# Eighteen changes of course for a minibinder

The target is an HTH marR-type domain-containing protein.

Target sequence: MAATGGGYAEGRDRPRGSGPAAPESGGRTESESGDPTAPGSGGPTESGSSPARAGDSPGTGTAPARAGRPGATPAQALHAMDGLIATSMFGQQEMAQRLGLNVTDLTCFGYVLEAGENLVTAGDLAARAHVTTGAVTGILNRLERAGYVTRRPDPADRRRVRIAPVPDAVARVTALYGPYYARLNAQFDDYSPEEVAVLHDWFTRTRELMSDHLDGIRRGTAC

Starting minibinder: SNPKEAFENSPLGKKIKFLEKVLQEAIDMVTDMIKNGSKDYDEIERLLEAIEILEEQIEVFKSN

Predicted complex (target, then binder):
Amino acid sequence: MAATGGGYAEGRDRPRGSGPAAPESGGRTESESGDPTAPGSGGPTESGSSPARAGDSPGTGTAPARAGRPGATPAQALHAMDGLIATSMFGQQEMAQRLGLNVTDLTCFGYVLEAGENLVTAGDLAARAHVTTGAVTGILNRLERAGYVTRRPDPADRRRVRIAPVPDAVARVTALYGPYYARLNAQFDDYSPEEVAVLHDWFTRTRELMSDHLDGIRRGTAC
Amino acid sequence: SNPKEAFENSPLGKKIKFLEKVLQEAIDMVTDMIKNGSKDYDEIERLLEAIEILEEQIEVFKSN
């Protein structure tokens, strides 16, 4: 689902919109009791993966929520990611339905919003969405017809077309997602900078891994 | 490197800046419609609602 690969799921307080959000887990930490404030029991040390392959963290194998994380195994982390991806996929479908869009079109509109003031071209969107330029043309025609975008000439090169979001559409989409992203941003107050760096690294690599996998599926090499 | 400048260049700061630009565009559209005597009152109302929503979301992001 786009939320798993969607930059808007993570883009507000972090880098630009690469989602870790790779595809298999839709995410939902709450359904998996992944809430950092819940004492999970736990293991030592999975923050700062690069520096400390030192075994145990300080403390017990179960750390208090704020002062230290409950430990987790790779299997538990992957299971939580699977749940996050699944929840995000259903959430994206619900949002698309409320907006009168299909999921692909809403996801592409998300990329337009993520670009912010730097309006994107159709080619940029095709690359981001891993689709052909012809597929993006269809998406943009539907978004324009639905009142979500307009096409503008690029001021620097009139042969290029830039995609601009319509203000009313920005407001509608922001009303659905903005409060959630504000809470996600506040959630990072419970994480140390090193822990955030680990999350950024994981999500970035996982998105690339999934993108490569999808490219292989399209070529028929990953069956 | 100073905290204010770092925030303004952050992804959240850039999103706020973008929303402020969209907000201004909506304001300009309503102003133009009123100046031109537009009778599309439904569209004016929709844009006024969008302005209110955008202002609220900008404040949410600025407050967090």

All structures and outcomes here are computed predictions, and none has been checked by experiment.

## Round 1: L19->Y

Problem: In the binder's second helix, L19 only grazes target residues V170 and T174. What does L19->Y do?

Solution: The variant ranks better and becomes the incumbent. The pose shifts, Y19 rests against both target residues and hydrogen bonds to T174, and binder I53 reaches T174 too. Tyrosine probably helps by pairing a broad packing surface with a hydroxyl group.

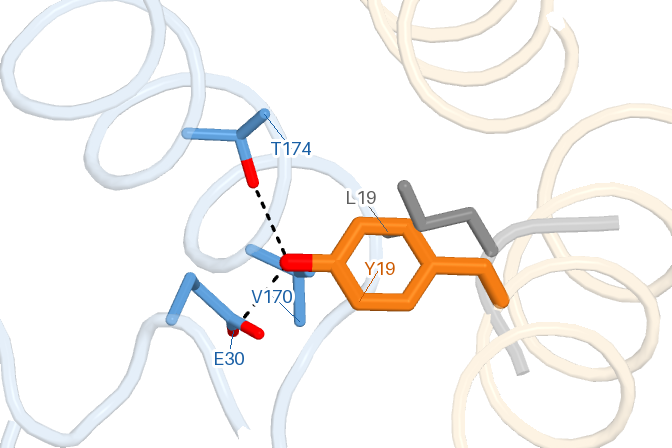
L19->Y, with the old side chain in gray, the new one in orange and target E30, V170 and T174 in blue. The close-ups each come from a single predicted structure, whose polar contacts are dashed; the discussion ignores those that don't recur across predictions.

## Round 2: Y19->N

Problem: Binder Y19 contacts target V170 and T174, with a hydrogen bond to the latter. How does Y19->N compare?

Solution: It ranks worse, so tyrosine stays. N19 hardly reaches either residue, and despite new contacts elsewhere, the shifted binder loses packing at target E117 and P165. Asparagine can form hydrogen bonds, but seems too short here.

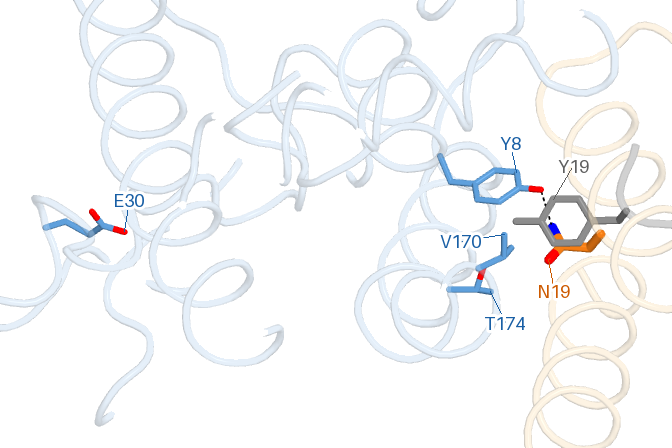
Y19->N beside target Y8, E30, V170 and T174.

## Round 3: A50->I

Problem: A50, in the binder's third helix, lightly brushes target D168 and A171. What follows from A50->I?

Solution: The calculation strongly disfavors it. No reliable pose emerges, so there are no new contacts to read. One possibility is that branched isoleucine needs more room than this spot offers.

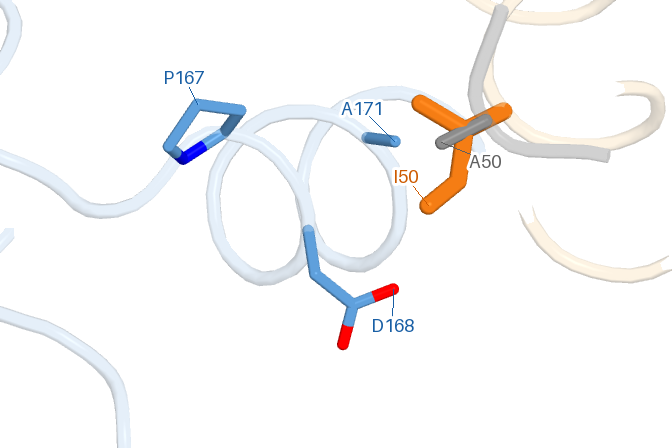
A50->I with target P167, D168 and A171.

## Round 4: K15->S

Problem: Binder K15, in the second helix, has no consistent partner on the target. Does K15->S matter?

Solution: The variant ranks far worse. The binder takes a different pose, with S15 skimming target G6, G7 and Y8. The contacts do not explain the drop, although serine generally supports a helix less well than lysine.

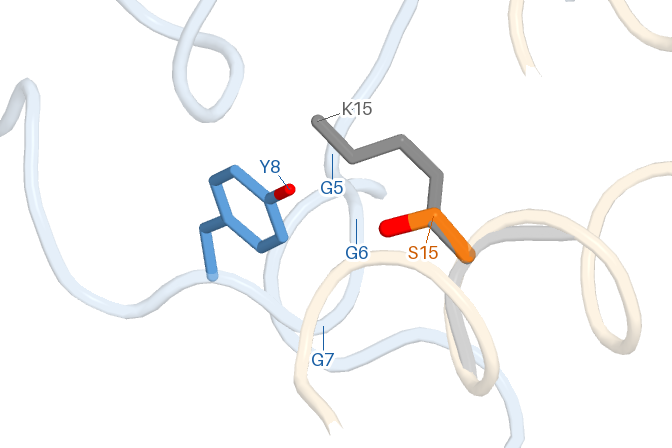
K15->S near target G5, G6, G7 and Y8, with the old binder overlaid on the new pose.

## Round 5: I53->W

Problem: I53, on the binder's third helix, lies against target A171, T174 and A175. How does I53->W fare?

Solution: It is heavily disfavored. In a different pose, W53 keeps only T174 of those partners. The large indole ring probably fits this stretch of target helix less well than compact isoleucine.

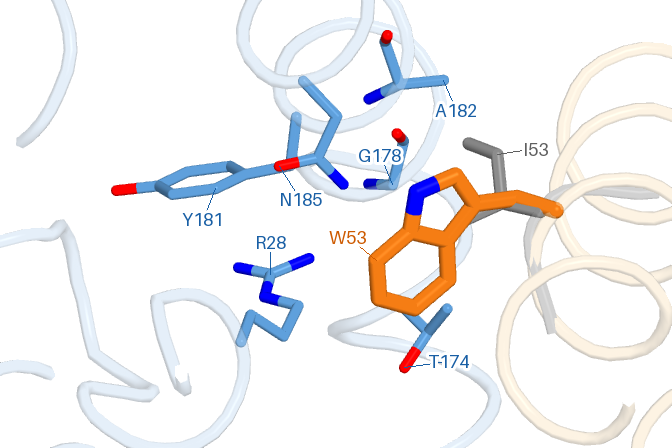
I53->W with target T174, G178 and Y181, the old binder superposed on the new pose.

## Round 6: K15->I and A50->V

Problem: Binder K15 lacks a steady contact, while A50 just reaches target D168 and A171. What happens with K15->I and A50->V together?

Solution: The pair ranks far worse, and the binder cannot be placed with confidence. Both new side chains branch near the backbone, which helices tend to dislike, but neither change can be singled out.

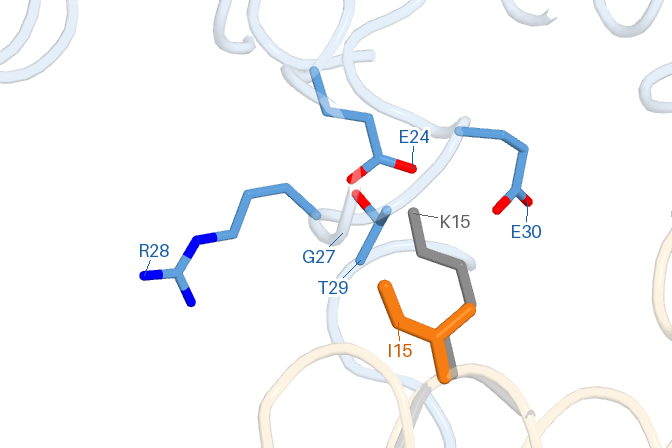
K15->I near target E24, R28 and E30, with the variant placed in the incumbent's pose.

## Round 7: K21->W

Problem: From the binder's second helix, K21 leans on target E117. What is the effect of K21->W?

Solution: The ranking is about level, and the incumbent stays. W21 touches target E117 and P165, while binder F18 loses E117 as the pose shifts. The gain and the loss may cancel.

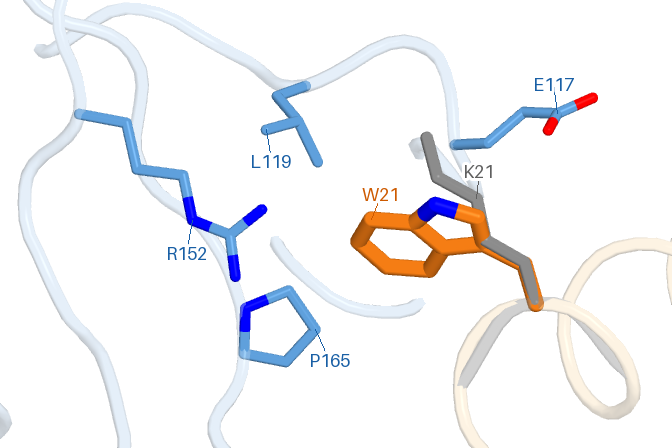
K21->W with target E117, L119, R152 and P165, the old binder overlaid on the new pose.

## Round 8: A26->L

Problem: A26, also in the binder's second helix, makes glancing contact with target P167. Where does A26->L rank?

Solution: Far worse than the incumbent. L26 meets target A171 and binder R46 gains a salt bridge to target D168, but R46 also nears the like charge of target R172. Binder F18 loses target L113, and Y19 loses its packing and hydrogen bond with target T174. The added bulk seems to push the helix out of place.

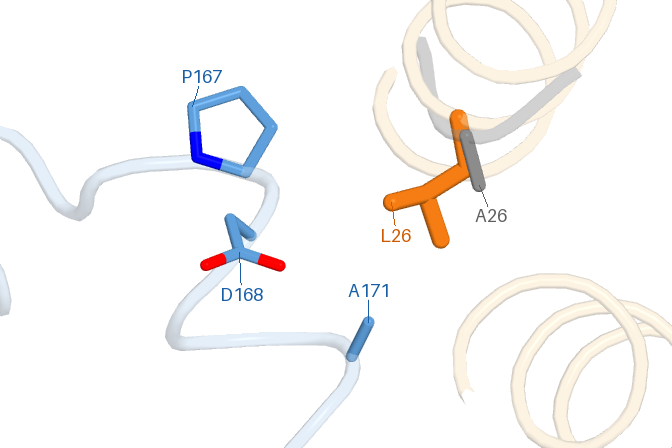
A26->L with target P167, D168 and A171, the old binder superposed on the new pose.

## Round 9: A50->K

Problem: Binder A50 sits at the edge of contact with target D168 and A171. What does the calculation make of A50->K?

Solution: It strongly disfavors the change and finds no dependable pose. Lysine could in principle pair with the aspartate, but taken with round 3, the result suggests that small size matters more.

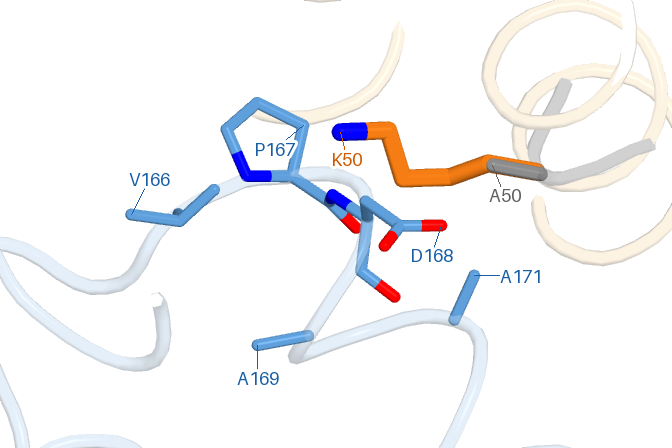
A50->K near target P167, D168 and A171, with the variant set in the incumbent's pose.

## Round 10: F18->Q and M29->I

Problem: On the binder's second helix, F18 nestles among target L113, G116, E117 and P165, and M29 meets target P167. How do F18->Q and M29->I perform together?

Solution: They rank far worse, leaving the pose uncertain. Losing a well-connected aromatic ring is a plausible cause, though the change at position 29 may contribute.

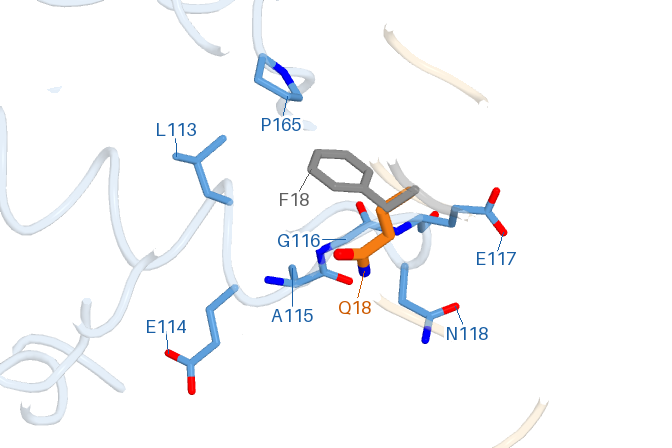
F18->Q among target L113, G116, E117 and P165, with the variant in the incumbent's pose.

## Round 11: K17->R

Problem: K17, in the binder's second helix, touches target E117 and forms a salt bridge with it. What comes of K17->R?

Solution: The ranking hardly moves, so lysine is kept. R17 makes the same interactions, although binder K21 slips off target E117. Either positive side chain appears to serve.

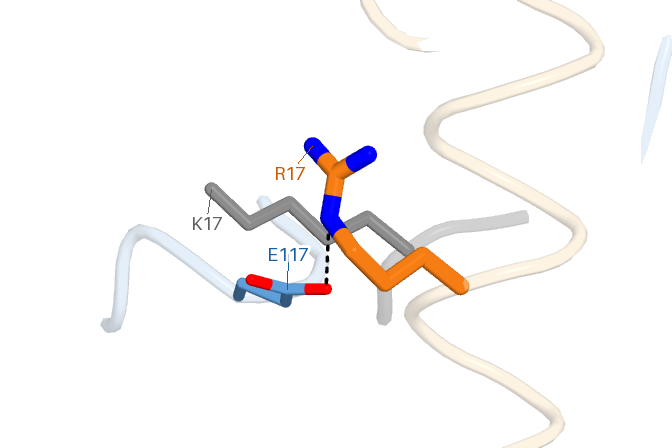
K17->R beside target E117.

## Round 12: V22->D and I53->W

Problem: Binder V22, in the second helix, sits against target P167 and V170, while binder I53 covers target A171, T174 and A175. What do V22->D and I53->W produce?

Solution: A strongly disfavored variant without a trustworthy pose. Aspartate is probably a poor match for two nonpolar neighbors, but I53->W already ranks far worse alone, so the cost of V22->D is unknown.

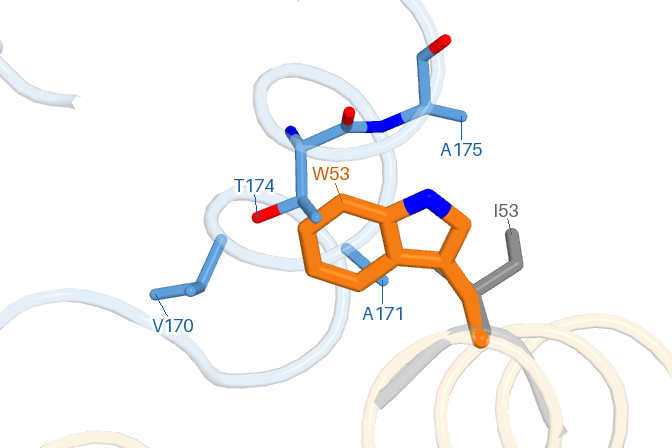
I53->W by target V170, A171, T174 and A175, with the variant placed in the incumbent's pose.

## Round 13: Y19->L and M29->Q

Problem: Binder Y19 contacts target V170 and hydrogen bonds to target T174, and binder M29 rests on target P167. How does the pair Y19->L and M29->Q rank?

Solution: It ranks far worse. L19 touches T174 without the hydrogen bond, Q29 has no steady partner, and packing at target E117 and P165 thins out. Round 1 suggests that leucine explains some of the drop; glutamine's share is not isolated.

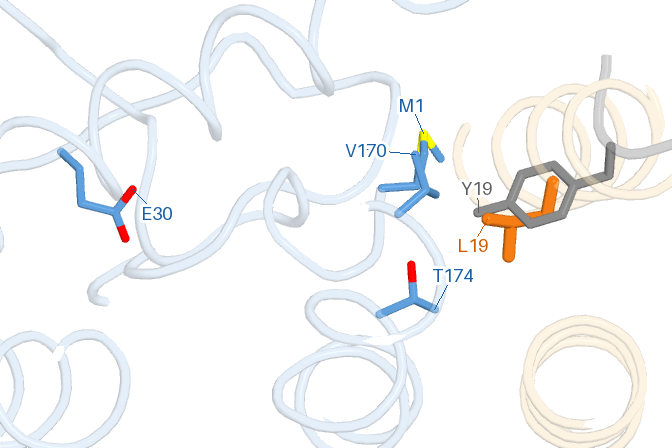
Y19->L with target E30, V170 and T174.

## Round 14: L12->M

Problem: L12, early in the binder's second helix, makes no lasting target contact. Does L12->M alter the ranking?

Solution: Not appreciably, and the incumbent stands. M12 also finds no partner, which may be why the swap is neutral, even though the shifted pose costs binder Y19 its packing against target T174.

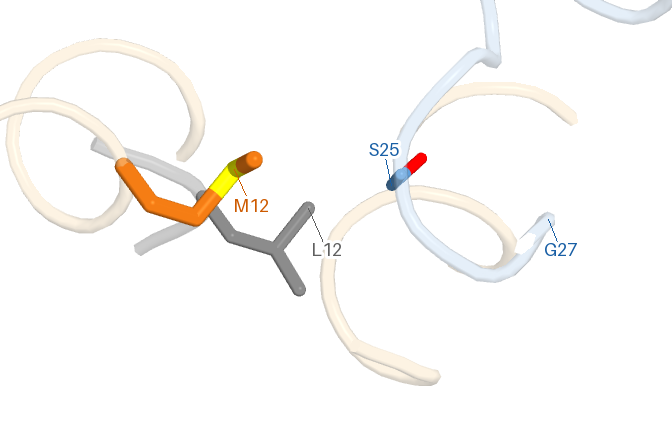
L12->M with target S25 and G27.

## Round 15: I53->E

Problem: Binder I53 spans target A171, T174 and A175. What results from I53->E?

Solution: The change is disfavored. The pose shifts, and E53 keeps both alanines but loses T174. Together with the tryptophan result, this points to a preference for a medium-sized hydrophobic side chain.

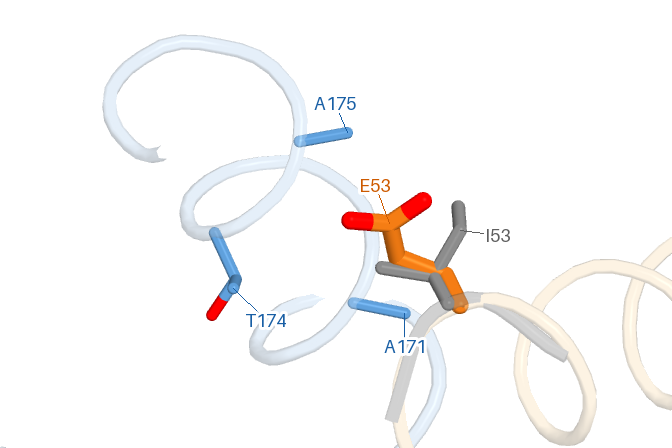
I53->E beside target A171, T174 and A175.

## Round 16: E43->R

Problem: E43, in the binder's third helix, has no regular contact with the target. How does E43->R fare?

Solution: The calculation favors it, and R43 joins Y19 in the incumbent. Arginine itself only grazes target V166 and D168, but binder L47 and A50 now settle against D168. Replacing a negative charge with a positive one probably lets the helix approach this aspartate.

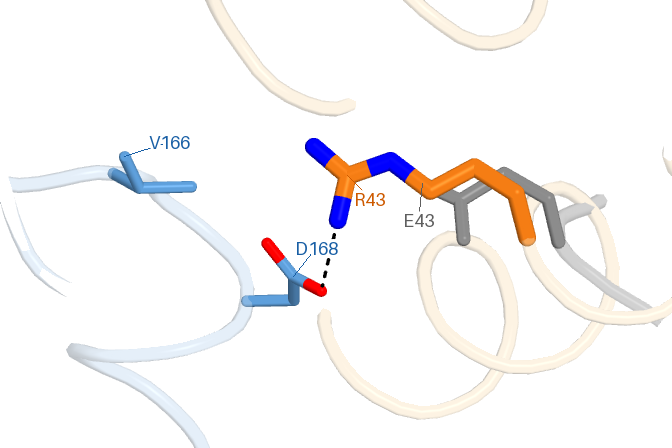
E43->R near target V166 and D168.

## Round 17: L54->E

Problem: Further along that binder helix, L54 presses against target A171. What happens with L54->E?

Solution: The variant ranks far worse, and its placement is unreliable. A likely reason is that glutamate brings a charge to a nonpolar contact, where alanine offers nothing to pair with it.

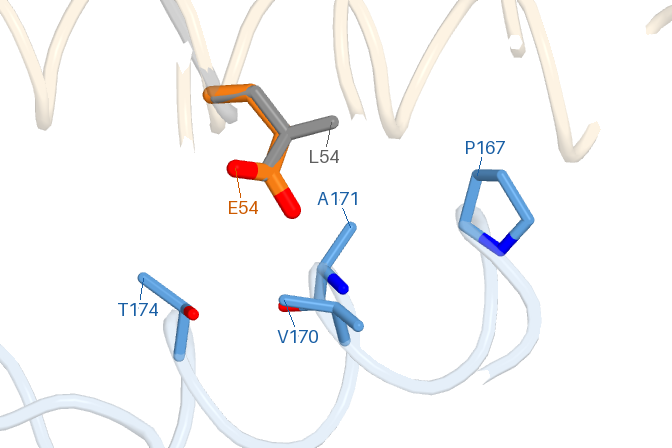
L54->E near target P167, V170, A171 and T174, with the variant set in the incumbent's pose.

## Round 18: K21->V and N64->Q

Problem: Binder K21 contacts target E117, and N64, the binder's last residue, faintly touches target N185. What do K21->V and N64->Q do together?

Solution: The pair ranks better, and both are kept. In the shifted pose, V21 only brushes E117, while Q64 lies against N185. Glutamine's extra reach may help, but neither change is tested alone.

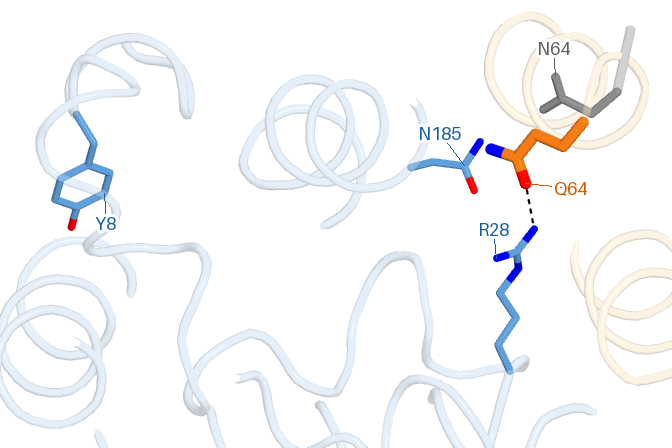
N64->Q with target Y8, R28 and N185.

## The resulting design

The best design carries L19->Y, K21->V, E43->R and N64->Q. It ranks far better than the start, and its interface is predicted with confidence.

Final sequence: SNPKEAFENSPLGKKIKFYEVVLQEAIDMVTDMIKNGSKDYDRIERLLEAIEILEEQIEVFKSQ

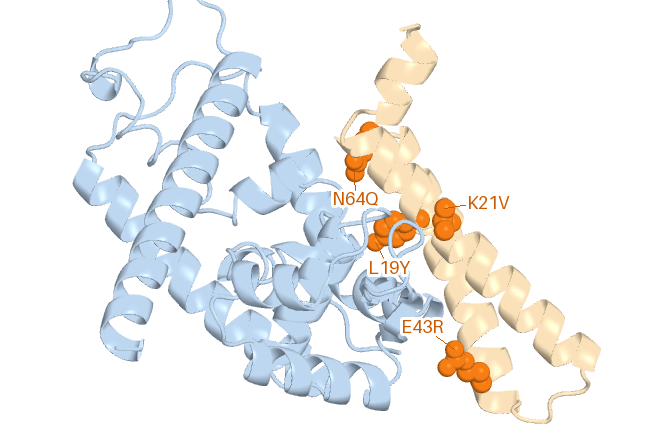
The whole final complex, with the target in pale blue, the binder in pale orange and side chains that differ from the start as orange spheres.

## What this target wants

The predictions favor a largely hydrophobic face built from two binder helices. On the second helix, aromatic F18 fits among target L113, G116, E117 and P165, while Y19 supplies a ring for target V170 and a hydrogen bond to target T174. Nonpolar V22 and M29 of the binder cover target P167. On the third helix, medium-sized hydrophobic I53 and L54 meet target A171, with binder Q57 alongside at target T174.

Around this core, the modelled interface pairs opposite charges: binder R43 with target D168, binder E25 with target R152, and lysine or arginine at binder position 17 near target E117. Valine at binder position 21 and glutamine at 64 are favored as a pair.

The predictions argue against enlarging binder A26 or A50, putting glutamate at 53 or 54, placing tryptophan at 53, or shortening Y19. They also favor keeping binder K15, a reminder that a residue can matter without steadily touching the target.